The target is a Cyanovirin-N domain-containing protein from Aspergillus, or possibly one domain of it: MTNVANPWASTYKPSSRSLISQNVYREHPKKKYSKSIRMSLRGFHTSSDTIVLKDKHILSSRCKRPDGTWSFSEIDLNNCLGNNNGKFVWGGDSFADSASQVHLALEGGEGKPMLHAQLNDRHGSVQSASVNLGECIQNEAGGLEYMHC

The starting design is a 75-residue minibinder: DALLQALTRLLVELMRVADERQRKVPPASVAQIDRLVRGAIRKVQEFASGAKNSEESAREISSQLRAAIEQVRSL

The site lies mostly on the target's strands, where Val52 and Phe72 offer nonpolar surface among the charges of Lys54, Asp55, Arg62 and Arg65. The binder lays its first helix across this patch, with its second alongside, and initially also touches the target's Trp8. All structures and binding changes here are computed by a model, with nothing measured at the bench. Each round makes one or two swaps in the incumbent, the best design so far.

Round 1 pairs R23S with Q45S and is predicted to diminish binding sharply. The binder's Arg23 sits near the like-charged target Arg65, while its Gln45 only grazes the target's Trp8. Neither looks valuable, so the contacts don't explain why the variant has no reliable pose.

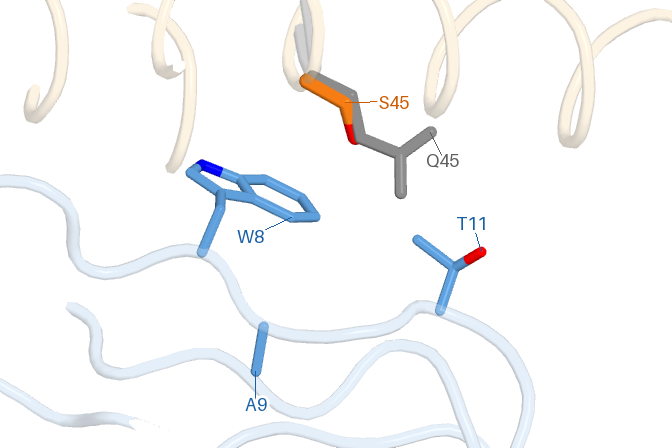
Q45S laid onto the earlier pose near target Trp8, Ala9 and Thr11, with the old side chain gray, the new one orange and target residues blue. These views use one predicted model apiece and draw its polar contacts as dashes; the text follows the consensus of the predictions, so the two can differ.

In round 2, R38E and Q45L also bring a steep drop in predicted binding. Glutamate might seem a better neighbor for the target's Arg62 than the binder's Arg38 is, but the model cannot place this variant with confidence. The cost could come from either swap.

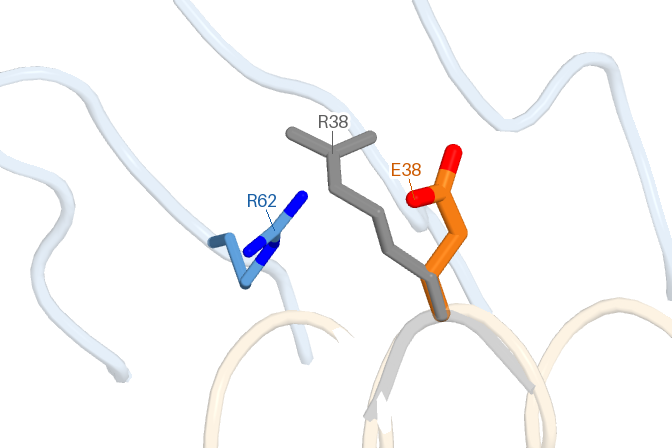
R38E overlaid on the earlier pose, beside target Arg62.

Round 3 tries R9Y alone, which is predicted to boost binding. On the first helix, Arg9 lies against the target's Lys54 and forms a salt bridge with its Asp55. Tyrosine gives up the bridge but still rests on Lys54, and a neutral ring plausibly suits that lysine better than another positive charge does. The pose shifts: binder Arg16 pairs with target Glu74, though it also nears Lys54, and binder Val37 meets target Arg62. Tyr9 is carried forward.

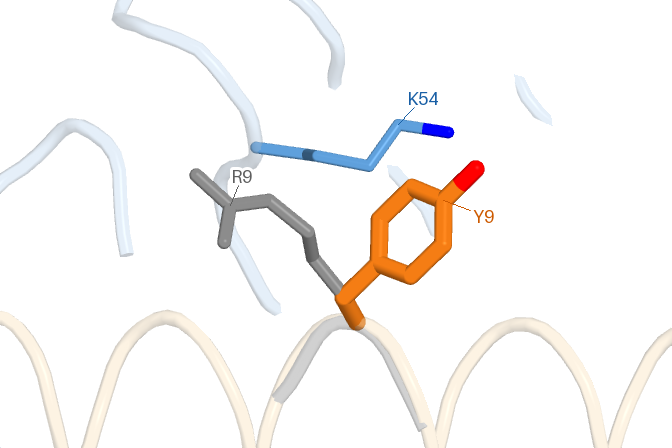
R9Y next to target Lys54, with the old binder laid onto the new pose.

T8V and D34N, in round 4, are predicted to boost binding further. The binder's Thr8, by now hydrogen-bonded to the target's Tyr25, becomes a valine that keeps only the packing on target Val52, a natural partner for a nonpolar side chain. On the second helix, Asn34 replaces a salt bridge to target Arg62 with a hydrogen bond. The pose moves again, and both swaps stay, their separate contributions unknown.

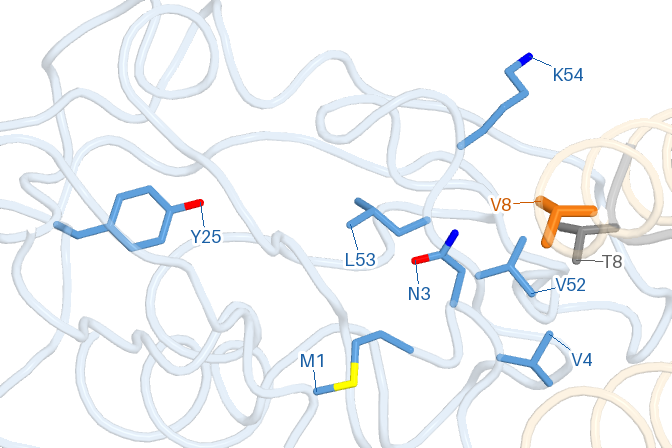
T8V among target residues including Tyr25, Val52, Leu53 and Lys54.

Round 5 combines V12I and D19E, and predicted binding falls a long way. The binder's Val12 nestles against target Lys54 and Phe72, while its Asp19 pairs with target Arg65 and bonds to the Phe72 backbone. Each swap adds just one carbon, yet no dependable pose emerges, perhaps because the fit is already tight.

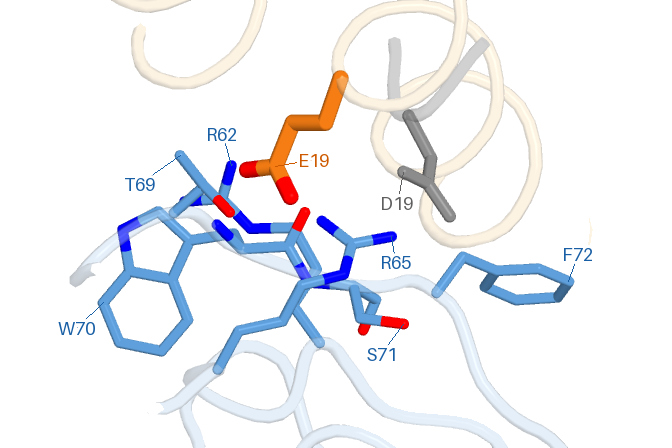
D19E superimposed on the earlier pose, near target Arg65, Ser71 and Phe72.

Round 6 takes D19E with A48I, a pair predicted to boost binding. The binder's Glu19 keeps the aspartate's contacts and adds a hydrogen bond to target Ser71, presumably through its longer reach. Binder position 48 has no lasting target contact before or after, so Glu19 is the more visible explanation, though it is not tested alone. Both join the incumbent, and suspicion for round 5 moves toward V12I.

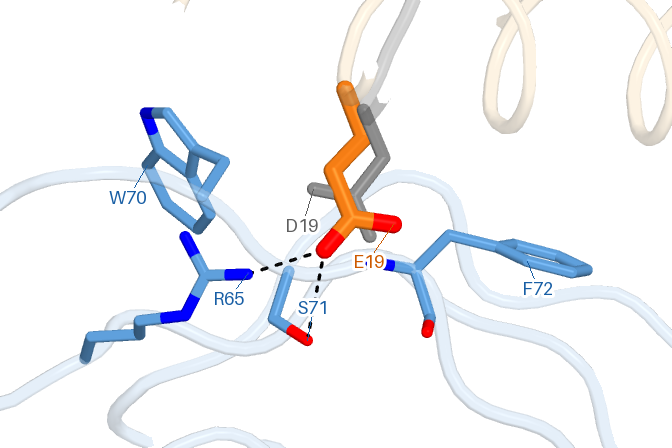
D19E with target Arg65, Trp70, Ser71 and Phe72.

Y9K and R38F come together in round 7 and are predicted to diminish binding severely. The binder's Tyr9 now hydrogen-bonds to target Asp55, and its Arg38 has a salt bridge to target Asp49. The variant has no trustworthy pose, but phenylalanine cannot make that bridge, and lysine would bring positive charge back beside target Lys54.

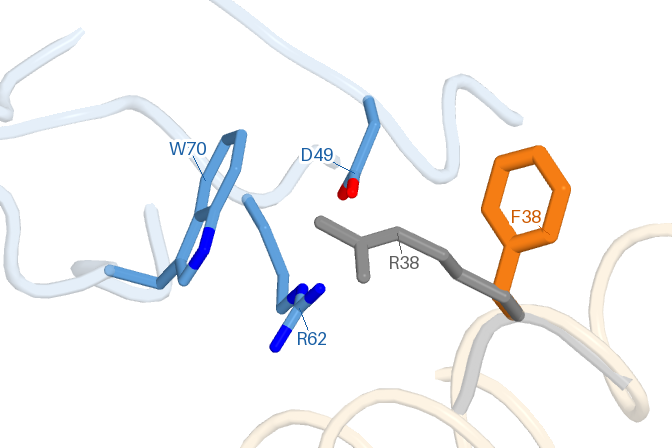
R38F set onto the earlier pose, near target Asp49, Arg62 and Trp70.

Round 8, V12I with A31E, leaves predicted binding much weaker and the pose uncertain. The binder's Ala31 makes no steady contact, whereas its Val12 rests on target Phe72. Crowding by isoleucine is a reasonable guess, although the glutamate could act indirectly.

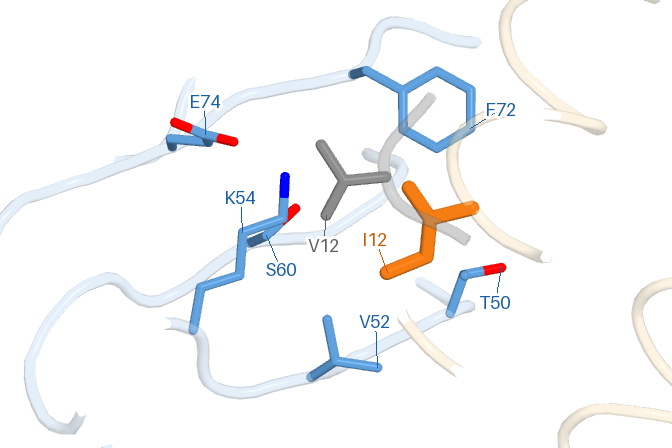
V12I surrounded by target Val52, Lys54, Ser60 and Phe72.

Round 9 makes the single swap Y9R, which is predicted to diminish binding greatly. No convincing pose survives the loss of the tyrosine's contacts with target Lys54 and Asp55. The starting design accommodated arginine here, so the interface seems to have grown more dependent on the ring since then.

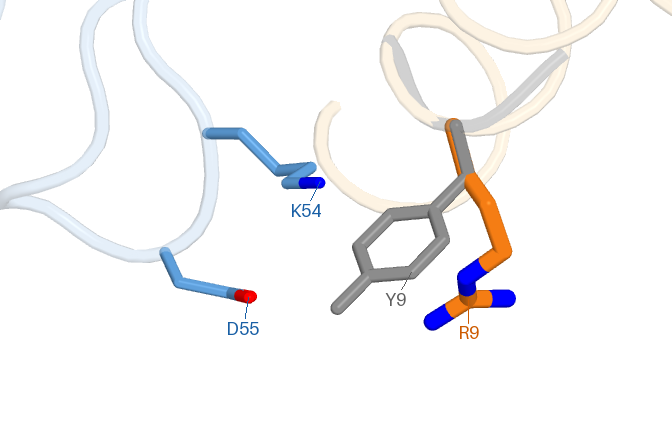
Y9R placed on the earlier pose, by target Lys54 and Asp55.

In round 10, Y9R plus V12I likewise produces a large predicted loss and no settled pose. Removing the binder's Tyr9 is damaging enough by itself, so this says little about isoleucine against the target's Phe72.

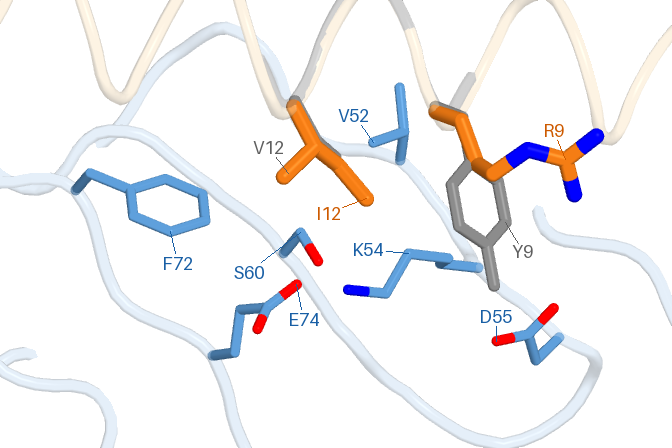
V12I and Y9R laid onto the earlier pose, near target Lys54, Asp55 and Phe72.

Round 11 couples V12I with I41G and is predicted to boost binding. Where valine touches only target Phe72, the binder's Ile12 also reaches Lys54 and Ser60. On the second helix, glycine gives up most of Ile41's contact with target Thr50, and binder Gln45 gains a hydrogen bond to the backbone of target Ile51. Removing bulk at 41 may let the helices settle around a larger residue at 12, which would fit isoleucine's earlier failures, though neither swap is isolated. This becomes the incumbent.

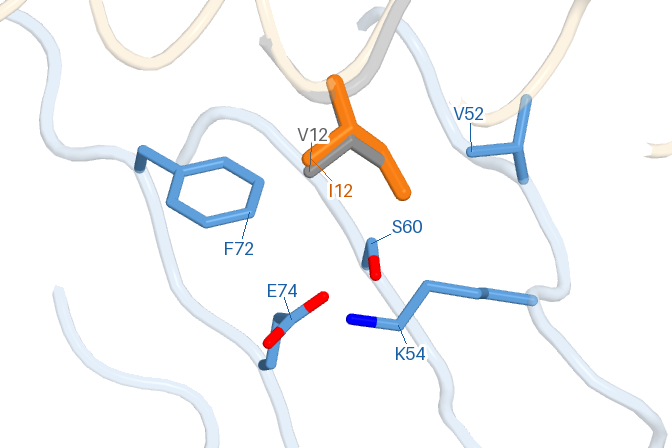
V12I amid target Val52, Lys54, Ser60, Phe72 and Glu74.

With Q5L and Q22R, round 12 is predicted to diminish binding heavily. Both binder glutamines hydrogen-bond to the target's backbone, Gln5 at Leu53 and Asp55, and Gln22 at Trp70. Leucine's side chain cannot make such bonds, and arginine differs in length and charge. Either could account for the lack of a clear pose.

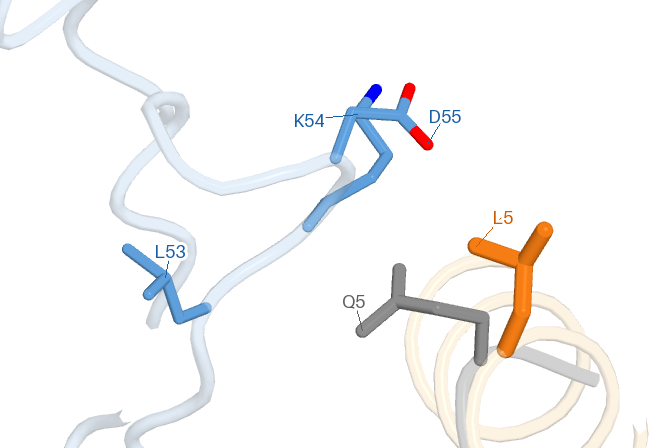
Q5L overlaid on the earlier pose, alongside target Leu53, Lys54 and Asp55.

Round 13 tests R23S by itself, and predicted binding is essentially unchanged. Serine removes the like charge near target Arg65 and makes no steady contact of its own, so that repulsion appears to matter little. This hints that Q45S was the trouble in round 1, albeit in a different background. The incumbent keeps Arg23.

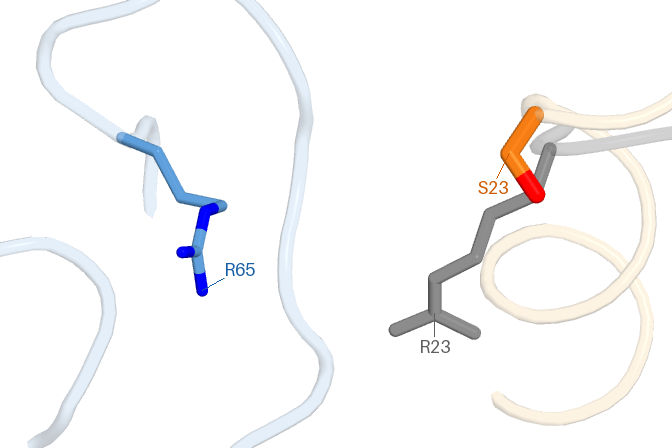
R23S near target Arg65.

V8W and M15Y, in round 14, cut predicted binding drastically. The binder's Val8 fits against target Val52 and Lys54, and its Met15 lies among target Thr50, Ser61, Arg62 and Phe72. The model finds no secure pose, and large, rigid rings probably overfill at least one of these spaces.

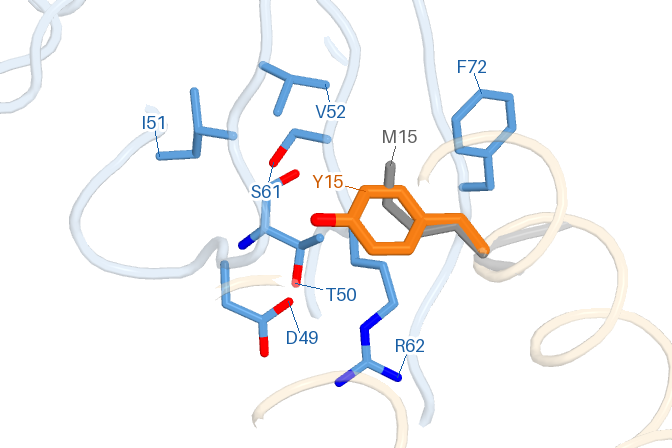
M15Y superimposed on the earlier pose, among target Thr50, Ser61, Arg62 and Phe72.

Round 15 brings I12Q and Q45E, which are predicted to diminish binding by a wide margin, leaving the pose unresolved. Glutamine puts a polar group where the binder's Ile12 covers target Phe72. Glutamate at 45 loses the amide that can donate a hydrogen bond to the target's Ile51 backbone, and adds charge beside its Leu106. Both are plausible costs.

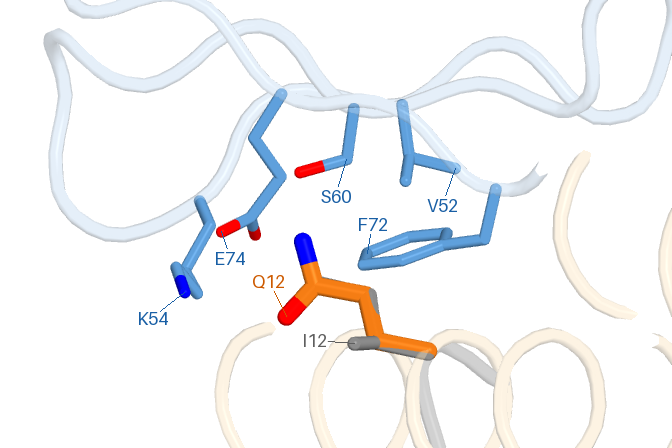
I12Q set onto the earlier pose, near target Lys54, Ser60 and Phe72.

In round 16, R16K and Q45I leave predicted binding about level. The binder's Lys16 still rests on target Phe72, shedding both the salt bridge to Glu74 and the like-charge encounter with Lys54, effects that may offset each other. Its Ile45 loses the backbone bond and merely brushes target Ile51 and Val52, so that bond seems dispensable here. Neither swap is kept.

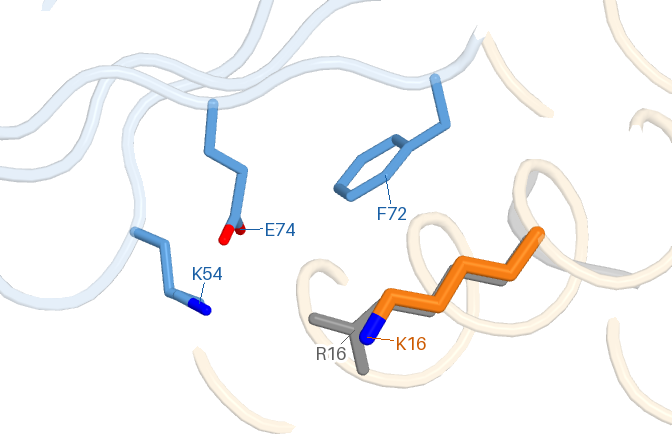
R16K with target Lys54, Phe72 and Glu74.

Round 17 joins M15Q to Q45F, for a major decline in predicted binding and no credible pose. Glutamine is about as long as the binder's Met15, but its polar tip may sit poorly against target Phe72. Phenylalanine at 45 could also crowd the target's Ile51 and Leu106.

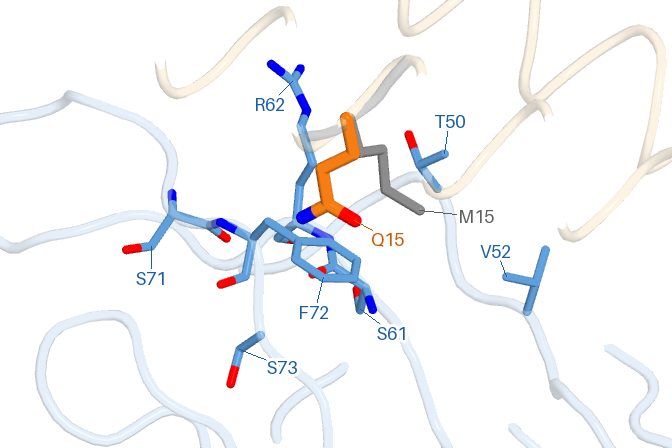
M15Q placed on the earlier pose, near target Thr50, Arg62 and Phe72.

The best design overall is the one from round 11, carrying T8V, R9Y, V12I, D19E, D34N, I41G and A48I. It has a confidently modelled interface and is predicted to bind far better than the start: DALLQALVYLLIELMRVAEERQRKVPPASVAQINRLVRGAGRKVQEFISGAKNSEESAREISSQLRAAIEQVRSL

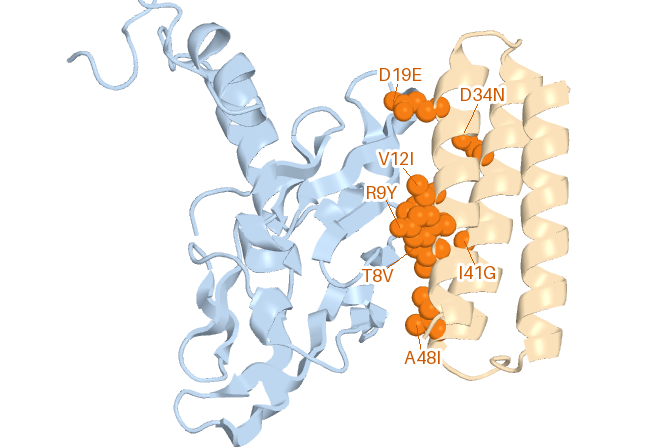
The final complex, with the target pale blue, the binder pale orange and side chains that differ from the start as orange spheres.

For this target, the predictions favor a first helix with moderately sized nonpolar side chains down its middle: Val8 on the target's Val52, and Ile12 and Met15 on its Phe72, with Ile12 favored only in the company of Gly41. The best-supported single choice is the binder's Tyr9, lying on target Lys54 and bonding to Asp55. Polar residues secure the ends, with binder Gln5 and Gln22 reaching the target's backbone and Glu19 engaging its Arg65 and Ser71. From the second helix, Asn34 bonds to target Arg62, Arg38 pairs with target Asp49, and Gln45 reaches the target's Ile51 backbone. Binder positions 16 and 23 appear more forgiving.

The predictions argue against positive charge at binder position 9. More tentatively, since these swaps came in pairs, they disfavor big rings at 8 and 15, polar side chains at 12 and 15, and giving up Arg38 or the glutamines at 5 and 22.